# Fitting an antibody Fv to an acidic surface of ferredoxin VI

This site on ferredoxin VI, from Caulobacteraceae, poses a mixed chemical problem. A short helix sets acidic side chains among methionines, a leucine and a phenylalanine, and the adjoining loops expose backbone polar groups. A binder has to cover the greasy parts while compensating the polar ones for the water they lose.

Target sequence: MPAVTFIQTDGTRQIVRIQAGASLMEAAVRAGVPGIEAKCRGGCACVTCHVYIEPHWRSELGAPSAMEESMLDFTAAVDARSRLSCQVRVTRACHGLIVQVPAEQRVLGL

Starting Fv: VH: QVQLKQSGPGLVQPSQSLSITCTVSGFSLTLFNVHWVRQSPGKGLEWLGVIYAIGIAEYNTPFTSRLSINKDNSKSQVFFKMNSLQSNDTAIYYCARNEFGSPRGLGYWGQGTLVTVSA VL: DILLTQSPVILSVSPGERVSFSCRASQSIGTNLHWYQQRTNGSPRLLIKYATESVSGIPSRFSGSGSGTDFTLSINSVESEDIADYYCQQRGDGTMTFGAGTKLELK

In silico complex, binder last:
């Protein structure tokens, strides 16, 4: 099972082993990673699953879809590394993936 | 090729409503956001709001009580409506689409609609 | 709201000169700063995204630098077609704001 490291803003690290094919958000929520929530049940509508991933991982994870890019417009503290973790599927090639968790998440009004 | 075409200029009397239609081509409204920005001599470029690809709208705080943004995905049209106009609402109004690969930049703009509110 | 202060208000230059436009944010915005050009009677045109990243179709003479609160747009050799107003823009947690602009003119 690929191992993914989640890093908090204070530098705290948490290594999570993820079933290949699972979403990054699903695994983070199951493991209790602080700062990632599934309030929109994995859809792009709530943007509570914002994370940072270095762009060189796009060869393994794929680039954001047009929909993901459009919803990232809403997120707090977006930058070129930003992804919605509900849209990131983990494969065996993702072993060693580093995911940085933002200090806060923004919620669309539902 | 991406285009945003706005309905023509308007003369609006005080306290009346402004309606602008932004007709888009070269992309789907189900995949991209459309923002509204106005430009006036007094306040420069001022963001008014956005309609997200998923159909939810968000408004800049000063406009929440009098602005509505809607769309028809099948007609490729975005509808901007602002009520209770006053003379300081005289401006050029733009619709604009987000840049792909840069979600907070506006890569494509309409031609602008000059709106004059009579004194 | 995050305030963006652009300076100077007007830049007067000769063709071929290097120019720089300053934008300062009232609080740190990382690299979430975008630059636009607006020619007379034209719509804004995105030049630089994320403070430093190039935009497809924009001449290579345009470049951006900075992070945090201090940002610079540069044209390494001004051409007559570059005569325009230049704006910086950011979008924080819900509000998009623009600077007041810098006018570039020929001497």
């Amino acid at each position: 099972m690929p191992a993914v490291t989640f890093i908090q803003t204070d530098g705290t690290r948490q290594i999570v082993r993820i079933q290949a094919g699972a979403s990054l958000m699903e695994a983070a929520v199951r493991a209790g990673v602080p700062g990632i929530e599934a309030k929109c049940r994995g859809g792009c509508a709530c943007v509570t699953c914002h994370v940072y991933i270095e762009p060189h991982w796009r060869s393994e994870l794929g680039a954001p879809s047009a929909m993901e890019e459009s919803m990232l417009d809403f997120t707090a503290a977006v930058d070129a590394r930003s992804r919605l973790s509900c849209q990131v599927r983990v494969t065996r090639a993702c072993h060693g993936l580093i995911v940085q968790v933002p200090a806060e998440q923004r919620v669309l009004g539902l | 090729q991406v285009q945003l075409k706005q309905s023509g200029p308007g003369l609006v009397q005080p306290s009346q409503s402004l309606s602008i239609t932004c007709t888009v081509s070269g992309f789907s409204l189900t995949l991209f956001n459309v923002h509204w920005v106005r430009q006036s001599p007094g306040k420069g470029l001022e963001w008014l709001g956005v309609i997200y690809a998923i159909g939810i709208a968000e408004y800049n705080t000063p406009f929440t009580s009098r602005l509505s943004i809607n769309k028809d995905n099948s007609k490729s049209q975005v509808f901007f409506k602002m009520n209770s106009l006053q003379s300081n609402d005289t401006a050029i109004y733009y619709c604009a689409r987000n840049e792909f690969g840069s979600p907070r930049g506006l890569g494509y703009w309409g031609q602008g609609t000059l709106v004059t509110v009579s004194a | 709201d995050i305030l963006l202060t652009q300076s100077p208000v007007i830049l007067s230059v000769s063709p071929g000169e290097r120019v720089s436009f300053s934008c300062r944010a009232s609080q740190s915005i990382g690299t979430n700063l975008h630059w636009y050009q607006q020619r007379t009677n034209g719509s804004p045109r995105l030049l630089i995204k994320y403070a430093t990243e190039s935009v497809s179709g924009i001449p290579s003479r345009f470049s951006g630098s900075g992070s945090g609160t201090d940002f610079t747009l540069s044209i390494n050799s001004v051409e007559s077609e570059d005569i325009a107003d230049y704006y910086c823009q950011q979008r924080g947690d819900g509000t998009m704001t623009f600077g007041a602009g810098t006018k570039l003119e020929l001497k």

All structures and binding outcomes here are computational estimates, and none has been measured. Numbering is sequential along each chain. Antibody residues are marked VH or VL, and unmarked residues belong to the target. Each trial mutates the template, the best design so far, and is compared with it.

## Trial 1: VL D93N

VL Asp93, in CDR-L3, only grazes Ala76, Ala77 and Arg106. D93N is expected to improve binding, and it enters the template. The neutral amide merely brushes Ala76, so its contacts do not explain the gain.

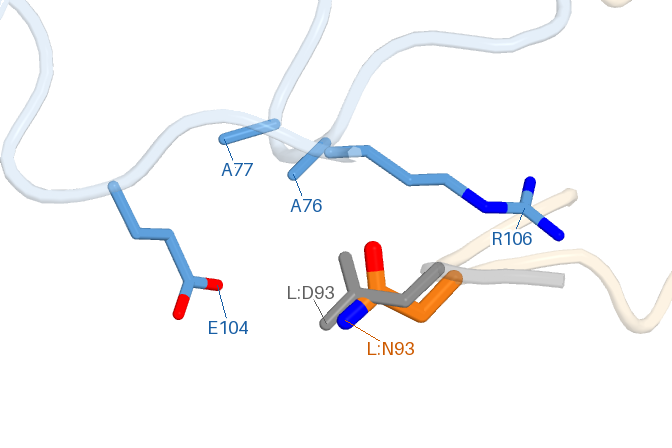
VL D93N near Ala76, Ala77 and Arg106, with the old side chain gray, the new one orange and target residues blue. Each close-up shows one of several predicted models, with close polar atoms joined by dashes; some don't hold up in repeat predictions, and the text doesn't count them.

## Trial 2: VH N33A

VH Asn33, in CDR-H1, rests against Ser70 and hydrogen-bonds to its backbone. Carrying N33A, the binder is predicted to attach far less firmly, so the template stands. Alanine gives up both interactions and only skims Asp73, while VH Arg104 loses its salt bridge to that aspartate. The amide probably anchors this loop to the helix.

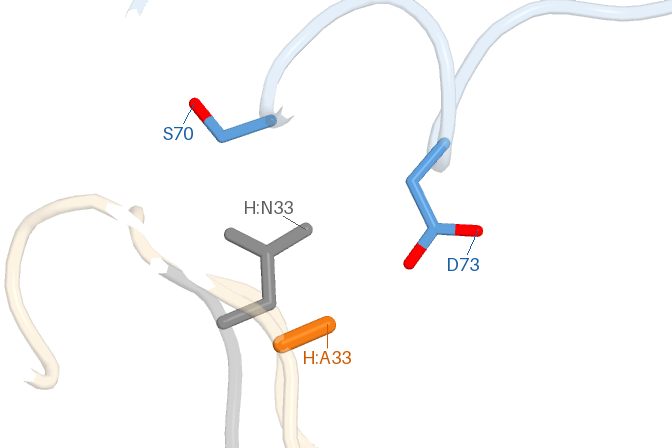
VH N33A beside Ser70 and Asp73.

## Trial 3: VL E53D

VL Glu53, in CDR-L2, just reaches Ala80. If E53D were made, binding would probably be about the same, and the template keeps glutamate. The shorter aspartate makes no lasting contact, but there seems little to lose at this edge.

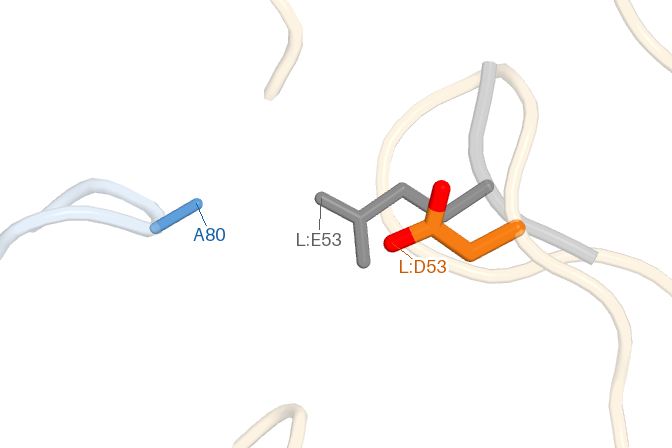
VL E53D near Ala80.

## Trial 4: VH R104T

VH Arg104, in CDR-H3, lies against Asp73 and Val78, forms a salt bridge with Asp73, and hydrogen-bonds to the backbones of Asp73 and Thr75. According to the prediction, R104T makes the binder better at holding the target, and it is carried forward.

Threonine keeps only the packing, but VH Asn33 gains a hydrogen bond to Asp73 and the VH Gly101 backbone gains one to Glu69. A smaller residue may let its neighbors settle, outweighing the bonds lost.

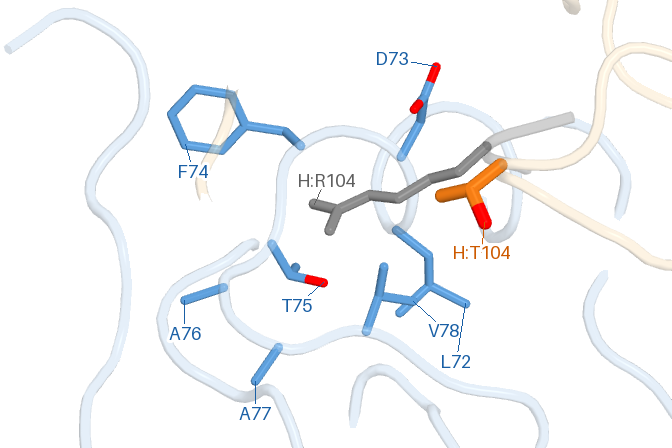
VH R104T beside the target stretch from Leu72 to Val78.

## Trial 5: VH N33E

VH Asn33 now bonds to both Asp73 and the Ser70 backbone. N33E is expected to weaken binding greatly and is dropped. The variant cannot be placed reliably on the target, so its contacts are unknown. Plausibly, glutamate fails to donate those hydrogen bonds and repels Asp73.

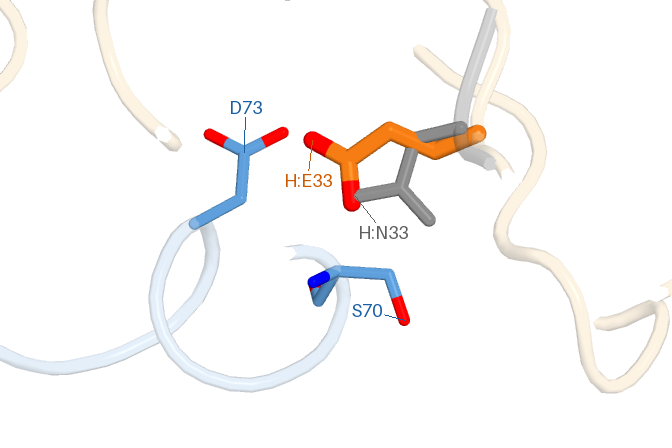
VH N33E laid onto the template's pose, with Ser70 and Asp73.

## Trial 6: VH Y52K

VH Tyr52, in CDR-H2, leans on Phe74. With Y52K, the binder is modelled to attach less firmly, so tyrosine stays. Lysine still meets Phe74, but VH Ile54 leaves Met71 and VH Glu58 loses its salt bridge to Arg106. A rigid aromatic ring probably supports this patch better than a flexible, charged chain.

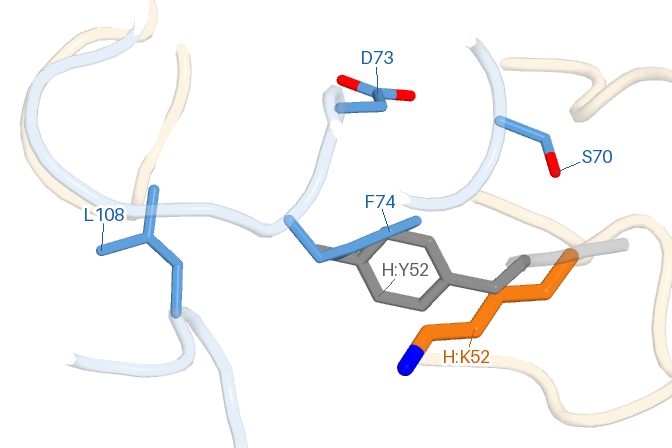
VH Y52K with Ser70, Asp73, Phe74 and Leu108.

## Trial 7: VH S102Y

VH Ser102, in CDR-H3, makes glancing contact with Glu69. If S102Y were made, binding would probably be severely compromised, so it is set aside. Tyrosine adds no real contact, and VH Gly101 and VH Pro103 both lose their hold on Glu69. The bulky ring may distort the loop.

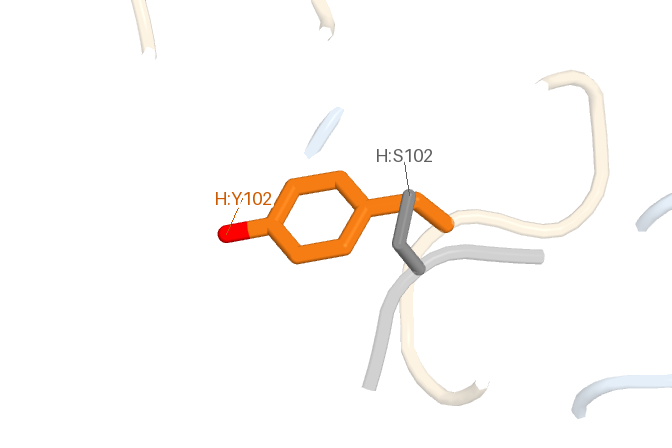
VH S102Y, with no target residue close enough to draw.

## Trial 8: VH N33A, H35R and Y52S with VL Y50F

VH Asn33 bonds to Ser70 and Asp73, VH His35 bonds to Asp73, and VH Tyr52 meets Phe74. VL Tyr50, in CDR-L2, covers Asp79 and Ala80. According to the prediction, the four mutations make the binder far worse at holding the target, and none is kept.

VH Arg35 forms a salt bridge with Asp73, VH Ala33 and VH Ser52 touch Phe74, and VL Phe50 preserves the tyrosine's packing. The missing asparagine could account for the loss, as trial 2 suggests, but the other effects cannot be separated.

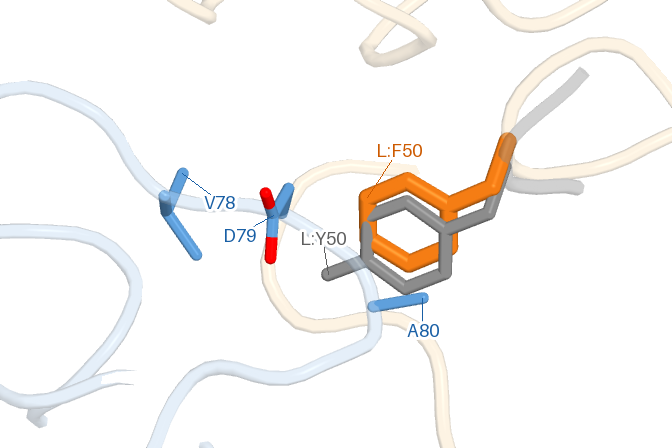
VL Y50F beside Val78, Asp79 and Ala80.

## Trial 9: VH F100R

VH Phe100, in CDR-H3, sits against Ala66 and Glu69. F100R is expected to improve binding and joins the template. Arginine retains both contacts, adding a salt bridge to Glu69 and a hydrogen bond to the Pro64 backbone. Its hydrocarbon stem apparently stands in for the ring while its charged tip complements the acid.

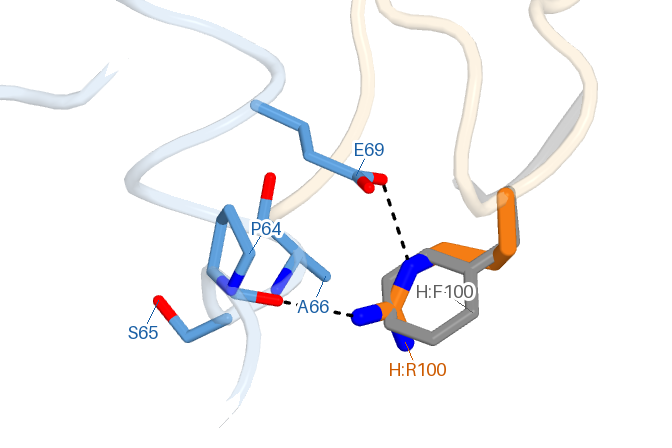
VH F100R with Pro64, Ser65, Ala66 and Glu69.

## Trial 10: VH I56L, E58Y and R100W with VL Y50H

In CDR-H2, VH Ile56 touches Leu108 and VH Glu58 pairs with Arg106. VH Arg100 engages Pro64, Ala66 and Glu69, and VL Tyr50 covers Asp79 and Ala80. Carrying all four mutations, the binder is predicted to attach much less firmly, so the template is unchanged.

VH Leu56 scarcely reaches Leu108, VH Tyr58 finds no stable partner, VH Trp100 keeps only Ala66, and VL His50 keeps only Ala80. Every position loses something, so none can be blamed alone.

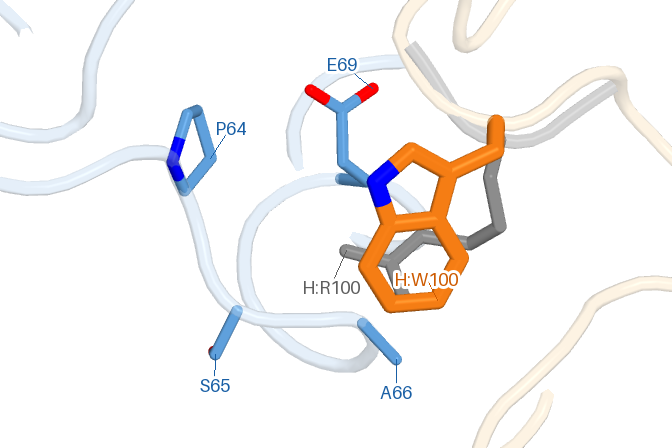
VH R100W with Pro64, Ser65, Ala66 and Glu69.

## Trial 11: VL R91W

VL Arg91, in CDR-L3, holds Asp73 by a salt bridge and a hydrogen bond to its backbone, though it lies near the like-charged Arg106. If R91W were made, binding would probably be badly compromised, and arginine remains. No dependable model of the complex emerges. Losing a countercharge for Asp73 is a likely cause.

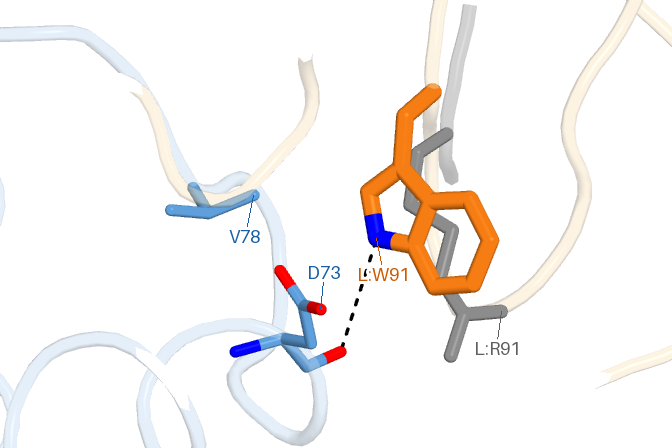
VL R91W with Asp73 and Val78.

## Trial 12: VH T30A

VH Thr30, in CDR-H1, lightly brushes Met67. According to the prediction, T30A leaves the binder about as good at holding the target, and it is not adopted. Alanine makes the same faint contact, suggesting that the hydroxyl contributes little.

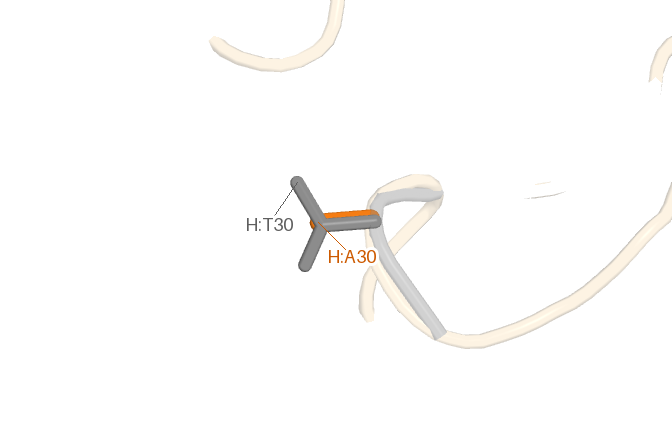
VH T30A, with no target residue close enough to draw.

## Trial 13: VL N93D

VL Asn93 grazes Ala76, and this mutation restores the starting residue. N93D is expected to leave binding roughly as is, so asparagine stays. Aspartate again skims Ala76, Ala77 and Arg106. The benefit in trial 1 may therefore depend on surrounding residues that have since changed.

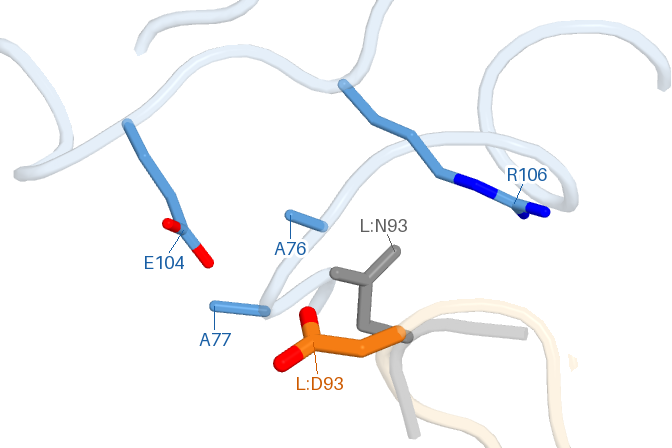
VL N93D near Ala76, Ala77, Glu104 and Arg106.

## Trial 14: VH E58F, N98R and P103I with VL I29V

VH Glu58 pairs with Arg106. In CDR-H3, VH Asn98 hardly reaches Glu69, while VH Pro103 rests on Glu69 and Leu72. VL Ile29, in CDR-L1, has no consistent contact. With these mutations, the binder is predicted to attach more firmly, and all four enter the template.

VH Phe58 trades the salt bridge for packing against Leu108 and Gly109. VH Arg98 forms a salt bridge with Glu69 and hydrogen-bonds to Ser70 and the Ala66 backbone. VH Ile103 extends the proline's contacts to Asp73 and Val78, while VL Val29 stays out of contact. Added charge pairing and nonpolar coverage probably help, but no single mutation can take the credit.

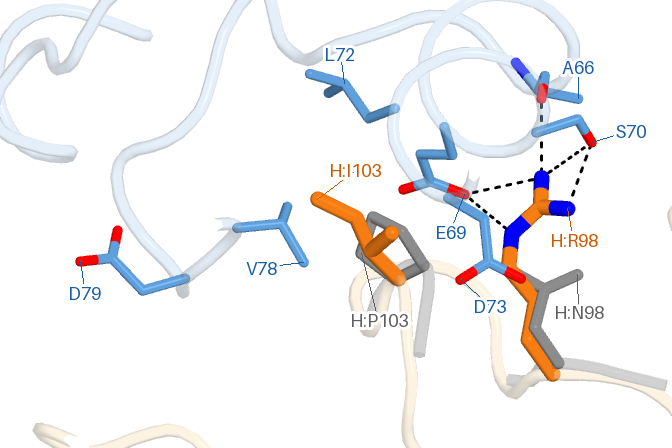
VH P103I and N98R with Ala66, Glu69, Ser70, Leu72, Asp73 and Val78.

## Trial 15: VL R91L

VL Arg91 now bonds to the backbones of Asp73, Thr75 and Ala76, besides pairing with the Asp73 charge. If R91L were made, binding would probably suffer greatly, so it is discarded. Leucine only grazes Asp73. As with tryptophan, hydrophobic bulk seems unable to replace arginine's polar network.

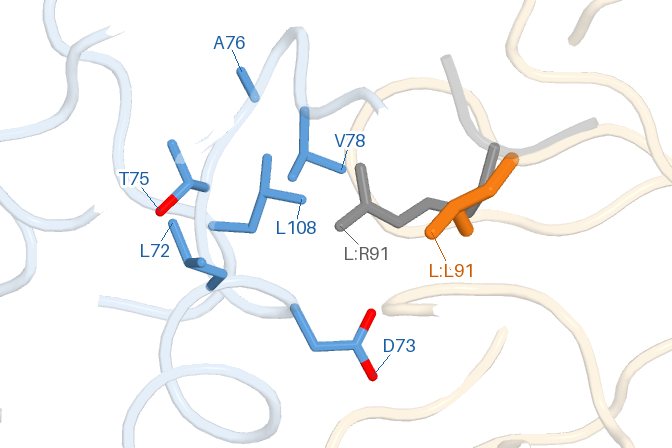
VL R91L with Asp73, Thr75, Ala76 and nearby target residues.

## Trial 16: VH N33T

VH Asn33 still lies against Ser70 and bonds to its backbone. According to the prediction, N33T makes the binder worse at holding the target, and asparagine is retained. Threonine touches and hydrogen-bonds to Asp73 instead. Taken with alanine and glutamate, this suggests that the bond to the Ser70 backbone is what matters.

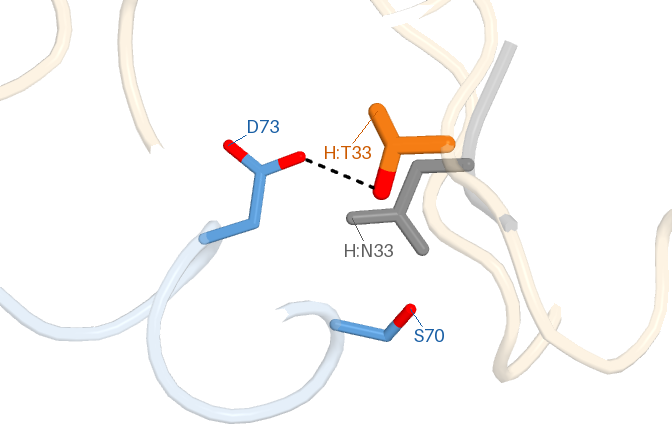
VH N33T beside Ser70 and Asp73.

## Trial 17: VH G101K

VH Gly101 hydrogen-bonds to Glu69 through its own backbone. G101K is expected to weaken binding, so glycine stays. Despite its complementary charge, lysine makes only slight contact with Glu69, and the backbone bond disappears. Glycine may permit a loop shape that lysine disfavors.

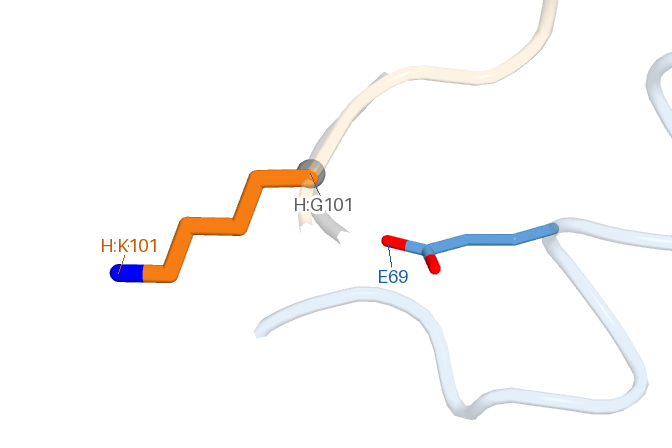
VH G101K near Glu69.

## Trial 18: VL Y50R

VL Tyr50 lies across Asp79 and Ala80. Carrying Y50R, the binder is predicted to attach less firmly, and the template keeps tyrosine. Arginine retains Ala80, loses Asp79 and approaches the target's Arg58. Reduced packing and charge repulsion are the likely costs.

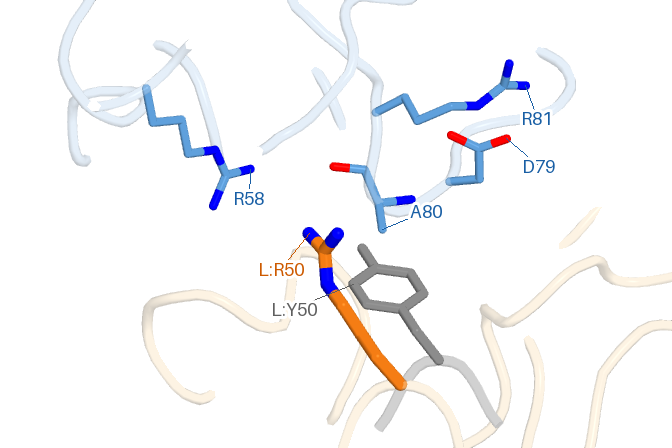
VL Y50R with the target's Arg58, Asp79, Ala80 and Arg81.

## The resulting Fv

The best design is the template from trial 14, carrying VH E58F, N98R, F100R, P103I and R104T with VL I29V and D93N. It is predicted to bind far better than the starting Fv, and its interface is modelled with confidence.

Final Fv: VH: QVQLKQSGPGLVQPSQSLSITCTVSGFSLTLFNVHWVRQSPGKGLEWLGVIYAIGIAFYNTPFTSRLSINKDNSKSQVFFKMNSLQSNDTAIYYCARRERGSITGLGYWGQGTLVTVSA VL: DILLTQSPVILSVSPGERVSFSCRASQSVGTNLHWYQQRTNGSPRLLIKYATESVSGIPSRFSGSGSGTDFTLSINSVESEDIADYYCQQRGNGTMTFGAGTKLELK

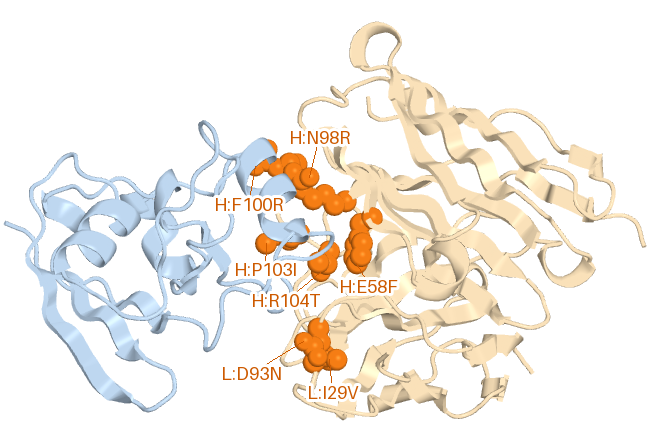
The final complex, with the target pale blue, the binder pale orange and side chains that differ from the start as orange spheres.

## What this target wants from a binder

The predictions favor well-placed polar partners for the helix. Asp73 takes a salt bridge from VL Arg91 and a hydrogen bond from VH His35, and the Ser70 backbone takes the amide of VH Asn33. Glu69 pairs with VH Arg100, the VH Gly101 backbone and VH Arg98.

Around these anchors they favor aromatic and aliphatic cover: VH Tyr52 and VH Ile54 on Phe74, VL Tyr50 on Asp79 and Ala80, VH Phe58 on Leu108, and VH Ile103 on Leu72 and Val78. The support for VH Phe58, VH Arg98 and VH Ile103 comes only as a group.

They also favor compact residues in CDR-H3, namely VH Gly101, VH Ser102 and VH Thr104. They disfavor replacing VH Asn33 or swapping VL Arg91 for a hydrophobic residue. Acidic as the site is, positive charge is predicted to help only in particular places, and is disfavored at VH positions 52, 101 and 104 and VL position 50.